Biochemist: The target is the flagellar basal body rod protein FlgC from Buchnera aphidicola.

Target sequence: MSLFGILDIVGSAMDAQIKKMLTFSSNIANAEKFINKNGQFSPYVSKKVILKPDTKFGKYTNGVKVDKIINNPSPFKVVYNPDSPLANSKGYAPTSNVNIISEMIHNISTSHDYQADAAIINTIKYMILKTLSVGS

Starting binder: SEEEVEAILREFQVYEDRLLSGDAEARQQAQEESFDLLRRYLREGDAATRAAVREAWDRFLGELLIKALERLAQ

Computed backbone of the complex, before any changes:
């Protein structure tokens, strides 16, 4: 495993965490939006990042990358909102399946985990780079 | 010899928990101490010892990185 391969694995894992945080933030920002497809309105559907091993570094490395971003399959929530374009005669309408509290918790947790893990990984990266200086 | 590499690797592995710690001061101290140990081997060892310590150090860094990435990927 070359040093550049190791640095690529680190970058791949950090990119994946950043994409997770952006997806949580996007879900929060769009939680009350409607999507207009060809004149048909539907609530915003929460997105979820699916990760997979990054196999270009071999099976003994735990590199990760974004596999895909999928729609959360949870059903839409029904809320009282008579001003909604989708409101029924009783004033109830579907709204996005975003759980804002859950998204905020995941966003905070992912950001905290990213900061701690990034510091540890950066320490190890520094040690690897410093070793090349000592060994030459 | 593989036996010598593994013995030296165990000396470096003493620093592992602090290097993987969320405590920045503990990481900094362990970083400094482990490099001091590496440099002492490289300065004071004969040719066979220096080869063994370089291999042990490379394994140690590889193991650290794998463990740190496992934490990030969970």
């Amino acid at each position: 495993m070359s040093l550049f391969g190791i640095l690529d694995i680190v970058g791949s894992a950090m990119d994946a965490q950043i994409k997770k945080m952006l997806t949580f933030s996007s879900n929060i920002a769009n939680a009350e939006k409607f999507i207009n497809k060809n004149g048909q309105f539907s609530p915003y559907v929460s997105k979820k990042v699916i990760l997979k091993p990054d196999t270009k570094f071999g099976k003994y490395t735990n590199g990760v990358k974004v596999d895909k971003i999928i729609n959360n399959p949870s059903p839409f929530k029904v809320v009282y909102n008579p001003d909604s374009p989708l409101a029924n005669s009783k004033g109830y309408a579907p709204t996005s399946n975003v759980n804002i509290i859950s998204e905020m918790i995941h966003n905070i947790s992912t950001s905290h985990d990213y900061q701690a893990d990034a510091a540890i990984i950066n320490t190890i990266k520094y040690m690897i780079l410093k070793t090349l200086s000592v060994g030459s | 010899s593989e036996e010598e590499v593994e013995a030296i690797l165990r000396e470096f592995q003493v620093y592992e928990d602090r290097l993987l710690s969320g405590d920045a001061e503990a990481r900094q101290q362990a970083q400094e101490e482990s490099f001091d140990l590496l440099r002492r081997y490289l300065r004071e060892g004969d040719a066979a010892t220096r080869a063994a310590v370089r291999e042990a150090w490379d394994r140690f860094l590889g193991e650290l990185l794998i463990k740190a990435l496992e934490r990030l990927a969970q």

Structural biologist: All structures and outcomes here are computed, coming from predicted complexes assessed at the interface rather than from measurements.

Biochemist: What does L69I do in the binder's third helix?

Structural biologist: The calculation has no real preference, so the starting design stays. Leucine rests against the target's I9. Isoleucine keeps that contact and adds A13, while binder L65 reaches target V10. Both side chains seem to suit this nonpolar surface.

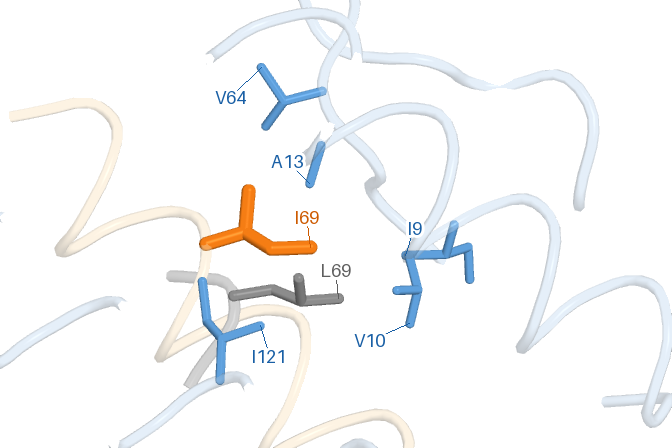
L69I near target I9, V10 and A13, with the old side chain gray, the new one orange and target residues blue. These views use one predicted model apiece and draw its polar contacts as dashes; a bond that most other predictions lack is treated as absent in the text.

Biochemist: And E3A+I66E+L69I?

Structural biologist: That is favored by the calculation and becomes the best design so far. Binder I69 now meets target G63 as well as I9. Position 66, which grazed target Y60, also grazes T61, and position 3 stays off the interface. L69I alone was neutral, so the other mutations probably matter, but these contacts don't show how.

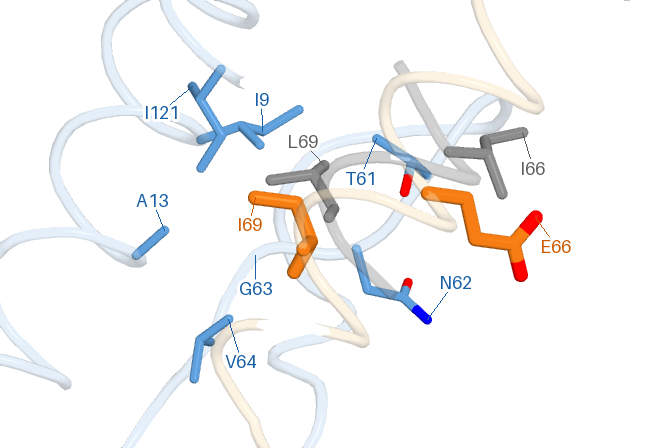
L69I and I66E near target I9, T61 and G63.

Biochemist: With those three kept, how does S34Q+D58S+Q74F fare?

Structural biologist: It is strongly disfavored, and the mutant cannot be placed reliably on the target. Beforehand, binder S34 brushes target M127, D58 has no consistent partner, and Q74 makes a backbone hydrogen bond with target K20. No single mutation can be blamed.

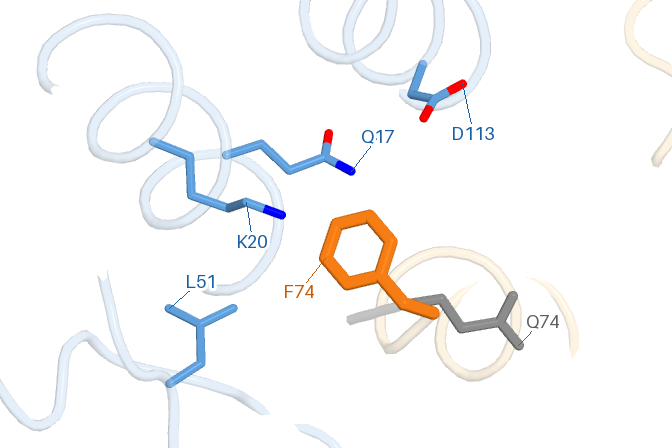
Q74F near target Q17, K20 and L51.

Biochemist: What about L65I in the third helix?

Structural biologist: It comes out about even and is not kept. Leucine contacts target T61 and I124, whereas isoleucine contacts I6 and I124. Binder I69 gains target V10, but binder L72 loses its packing against target Q17, so the changes may offset each other.

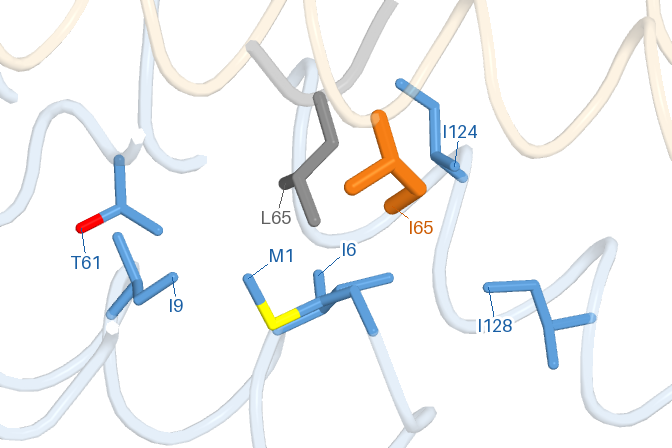
L65I near target I6, T61 and I124.

Biochemist: How does L61F+R71F compare?

Structural biologist: The calculation disfavors it heavily, leaving no dependable picture of the complex. Binder L61 had nestled against target M127 and I128, and R71 had formed a salt bridge with target D117. Phenylalanine cannot supply that charge and might crowd the site at 61; either could be responsible.

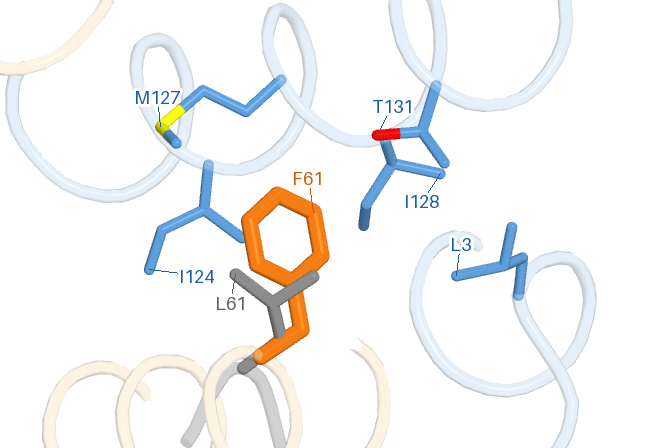
L61F near target M127, I128 and T131.

Biochemist: And R39M+L61N?

Structural biologist: Disfavored, with the binder's placement uncertain. Binder R39, in the second helix, lies near target K130, so methionine should remove a repulsion between positive charges. However, asparagine at 61 offers a polar amide to the greasy target pair M127 and I128. I suspect that cost dominates, though neither mutation is isolated.

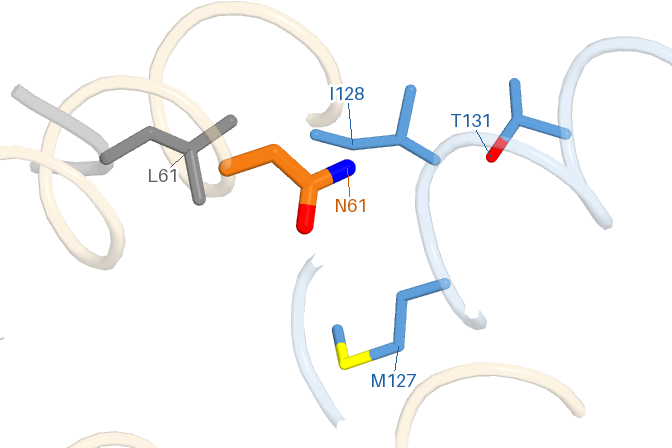
L61N near target M127, I128 and T131.

Biochemist: What happens with Q74Y, at the binder's C-terminus?

Structural biologist: It is neither favored nor disfavored, so Q74 stays. The backbone hydrogen bond to target K20 gives way to glancing contacts with Q17 and K20, and binder L72 picks up target Y114. An aromatic ring appears tolerable here, which suggests Q74F was not the main trouble earlier.

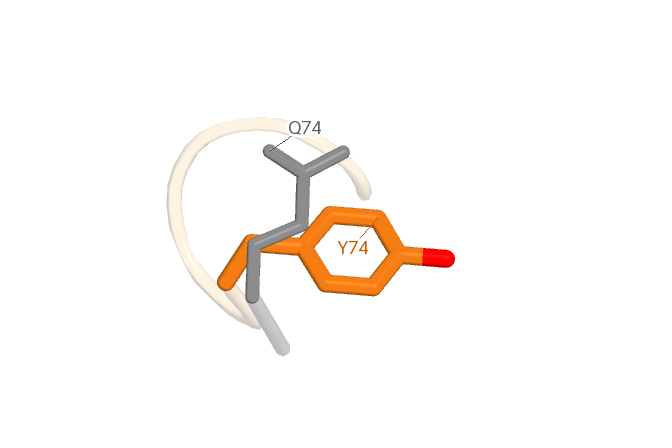
Q74Y, with no target residue close enough to be drawn.

Biochemist: What comes of S21W+Q31F+I69V?

Structural biologist: This mutant is sharply disfavored, and its docking is unresolved. In the best design so far, binder loop residue S21 skims target I120, Q31 lies against target Y126 and M127, and I69 meets target I9 and G63. The new rings could crowd the interface, or valine could fall short.

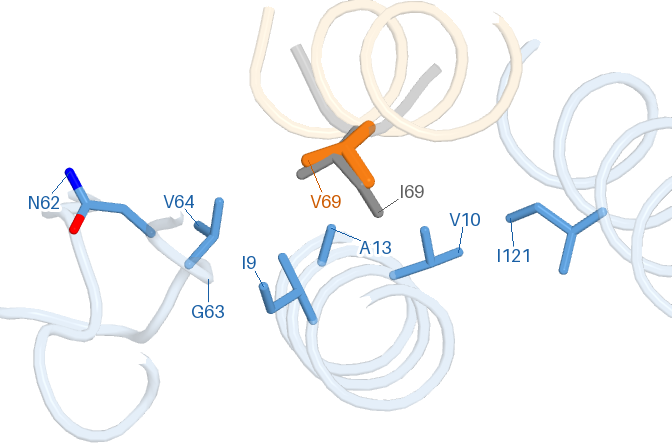
I69V near target I9, A13 and G63.

Biochemist: And L42Y+A73P?

Structural biologist: The calculation disfavors the pair and gives no trustworthy arrangement. Both binder positions had been peripheral, L42 just reaching target V134, and A73 target L51 and V64. Proline lacks the backbone NH for a helical hydrogen bond, so it might distort the end of the third helix, but tyrosine could also contribute.

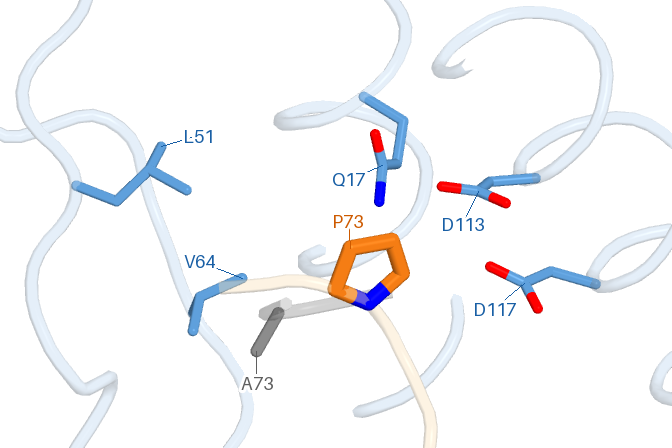
A73P near target Q17, L51 and V64.

Biochemist: How about R27E+R39E+L72Y?

Structural biologist: Strongly disfavored, with no clear binding geometry. Binder R27 had lain along target A119 and I120 and hydrogen-bonded to T123. Binder L72 had fitted among target A13, Q17, D117 and I121. Glutamate at 39 could in principle attract target K130, but shortening residue 27, reversing its charge and enlarging residue 72 may overwhelm any benefit.

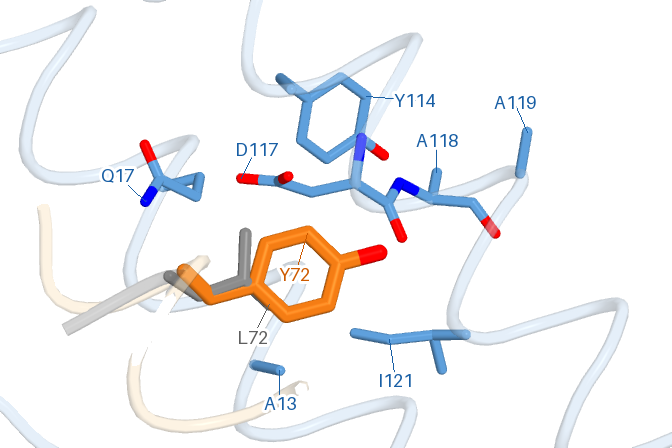
L72Y, laid onto the earlier design's pose, near target A13, Q17, D117 and I121.

Biochemist: What does R27Y do alone, in the second helix?

Structural biologist: It is disfavored by a wide margin, and the binder no longer has a well-defined position. This time one mutation is responsible. Arginine's flexible stem can follow target A119 and I120 while its polar tip reaches T123. I infer that a rigid tyrosine cannot do the same, and the shorter glutamate may not either.

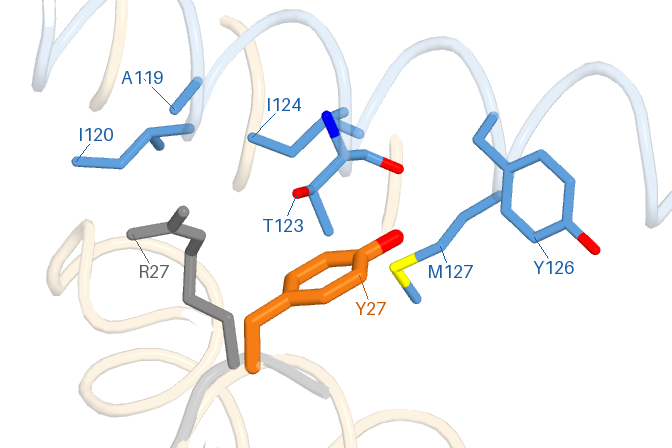
R27Y, laid onto the earlier design's pose, near target A119, I120 and T123.

Biochemist: And E66L+L72Y+A73F, all in the third helix?

Structural biologist: That is disfavored by the calculation, and the modelled placement is unreliable. Binder E66 and A73 had only marginal contacts, whereas L72 sat closely against target A13, Q17, D117 and I121. Both mutants containing L72Y lose ground, hinting at too little room for the ring, although each carries other mutations.

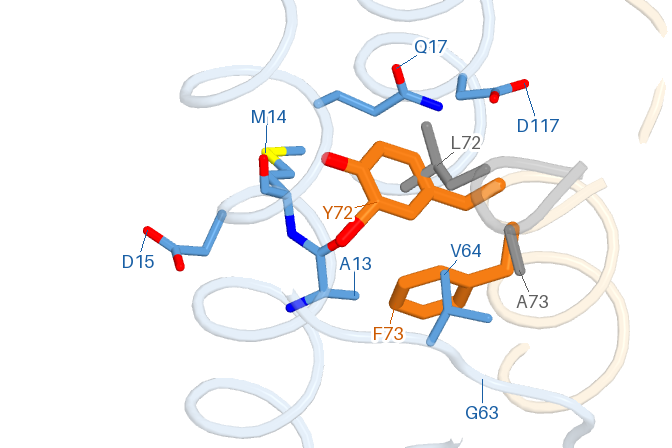
L72Y and A73F near target A13, Q17, V64 and D117.

Biochemist: Where does L19I+F35N+A73G land?

Structural biologist: It is disfavored. In the binder's first helix, I19 retains leucine's contact with target M127. In the second, F35 had covered target M127, K130 and V134, but asparagine only grazes K130. Binder G73 just reaches target V64, and L72 loses packing against target Q17. New contacts with target T123 and M127 don't compensate. Losing the ring is a plausible cause, though glycine may also loosen the helix.

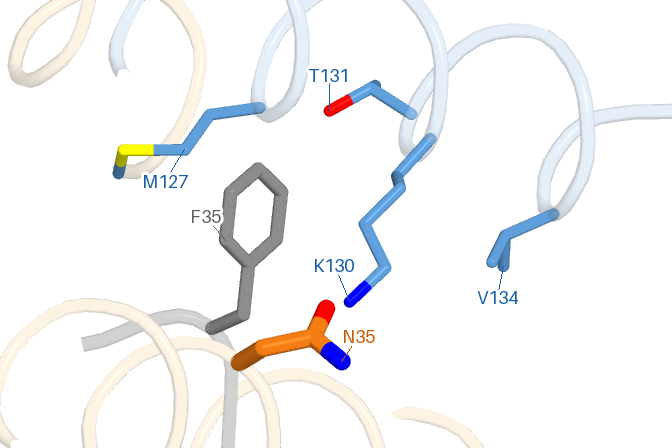
F35N near target M127, K130 and V134.

Biochemist: What about D58I in the third helix?

Structural biologist: The calculation favors it strongly, making this the best design so far. Aspartate had no lasting partner, while isoleucine meets target M1 and L3. Binder L64, L65 and I69 gain target M127, V10 and A13, respectively. In exchange, I69 loses target I9, and binder L72 loses target D117 and its backbone hydrogen bond to Q17. Replacing a charge with a hydrophobic side chain probably extends the interface onto the target's nonpolar N-terminus, which the earlier serine would be poorly suited to do.

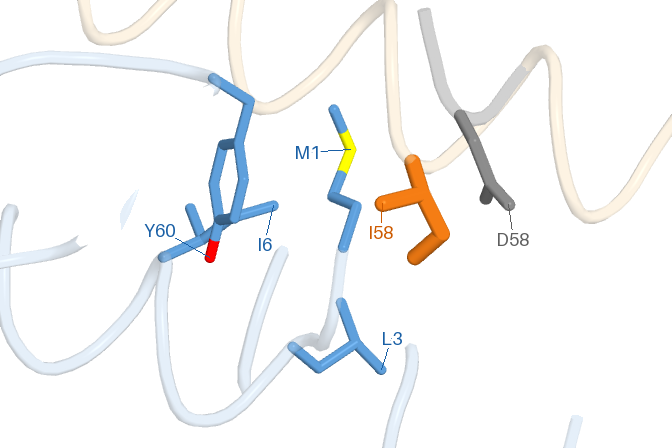
D58I near target M1, L3 and I6.

Biochemist: With I58 in place, how does L65I+L72M do?

Structural biologist: It is favored, and both mutations join the best design so far. Binder I65 keeps target I9, V10 and I124 but lets go of I6. Binder M72 keeps target A13, Q17 and a backbone hydrogen bond to K20, trading side-chain packing with K20 and L51 for A16 and D117. Flexible methionine may fit this partly polar site better. Still, L65I was neutral only in an earlier background, so the credit belongs to the pair.

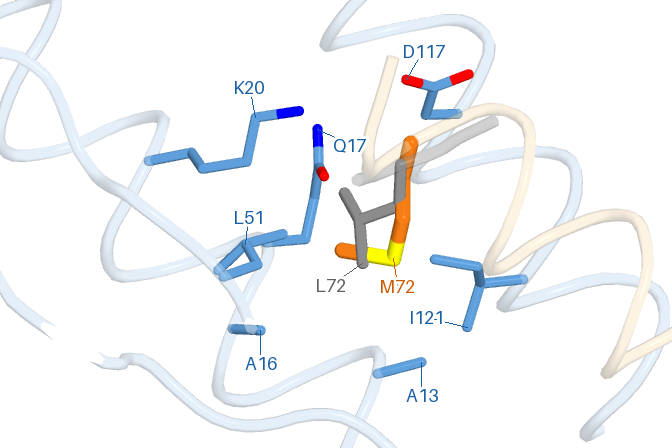
L72M near target A13, A16, Q17, K20 and D117.

Biochemist: And G22N, in the loop after the first helix?

Structural biologist: The calculation is indifferent, and glycine stays. Light contacts with target A116 and I120 become a firmer one with A116, and binder M72 gains target L51. Added contact evidently need not improve a design.

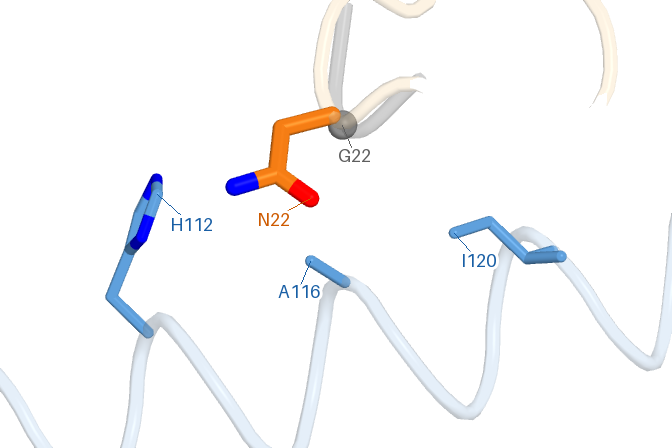
G22N near target H112, A116 and I120.

Biochemist: What if it is combined, as E6Q+G22N?

Structural biologist: The result is about level, so neither is adopted. Binder N22 again meets target A116, and M72 reaches target L51. Position 6, in the binder's first helix, makes no regular contact as either glutamate or glutamine.

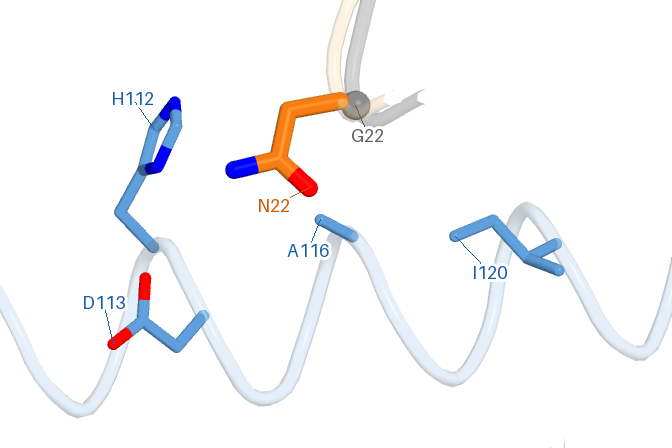
G22N near target D113, A116 and I120.

Biochemist: And E6Q by itself?

Structural biologist: It makes no appreciable difference and is left out. Removing a charge away from the interface seems to matter little. Binder M72 touches target L51 here too, so that contact doesn't depend on G22N.

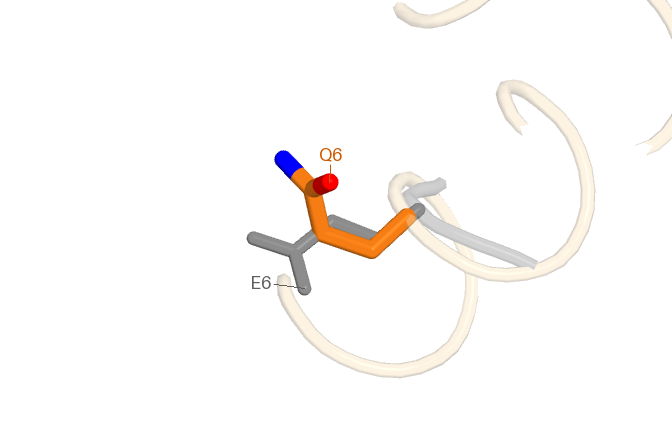
E6Q, with no target residue near enough to show.

Biochemist: What does E66R do in the third helix?

Structural biologist: It is neither favored nor disfavored, and E66 remains. Glutamate rests against target T61, while arginine finds no stable partner. Neither that contact nor the negative charge appears essential.

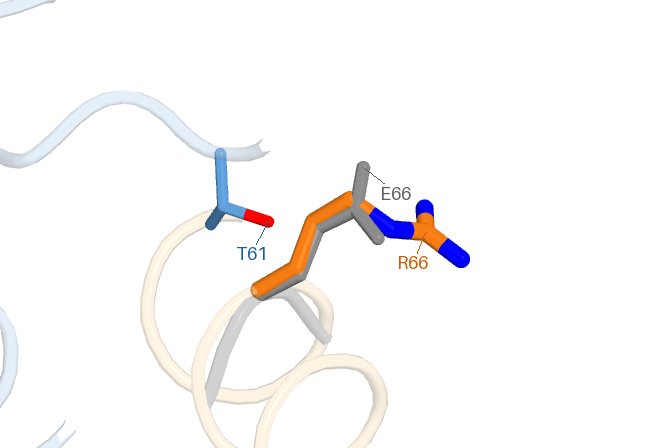
E66R near target T61.

Biochemist: Which design is best overall?

Structural biologist: The one carrying E3A+D58I+L65I+I66E+L69I+L72M. The calculation strongly favors it over the start and predicts its interface with confidence.

Final binder: SEAEVEAILREFQVYEDRLLSGDAEARQQAQEESFDLLRRYLREGDAATRAAVREAWIRFLGELIEKAIERMAQ

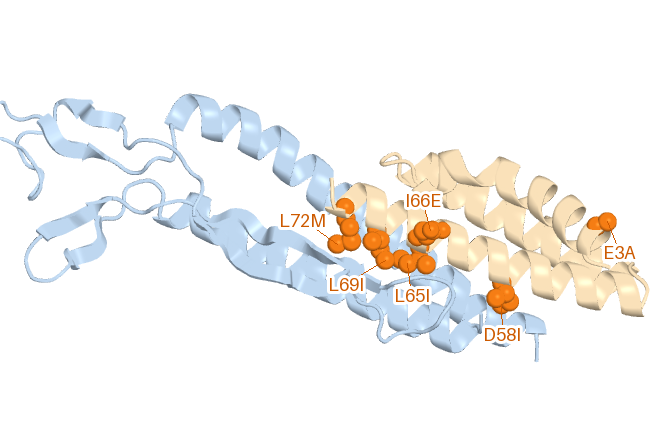
The whole final complex, with the target pale blue, the binder pale orange and side chains that differ from the start as orange spheres.

Biochemist: So what does this target want from a binder?

Structural biologist: The predictions favor a long hydrophobic face on the binder's third helix. Binder I58, the clearest single gain, covers target L3. Binder W57, L61 and L64 gather around target I124, M127, I128 and T131, with W57 also hydrogen-bonding to T131. Aliphatic side chains at binder 65 and 69 meet target I9, V10 and A13, and methionine at 72 fits by target A16 and Q17.

From the other helices, binder L19, Q31 and the aromatic F35 converge on target M127. The predictions also favor keeping arginine at binder 27, along target A119 and I120, and the final model has binder R71 in a salt bridge with target D117. Binder positions 6, 22, 66 and 74 tolerate at least some change.

The clearest things to avoid are tyrosine at binder 27 and leaving aspartate at 58. With less certainty, because the mutations came in groups, the predictions argue against small polar residues at 35 or 61, aromatic rings at 61, 71 or 72, and proline or glycine at 73.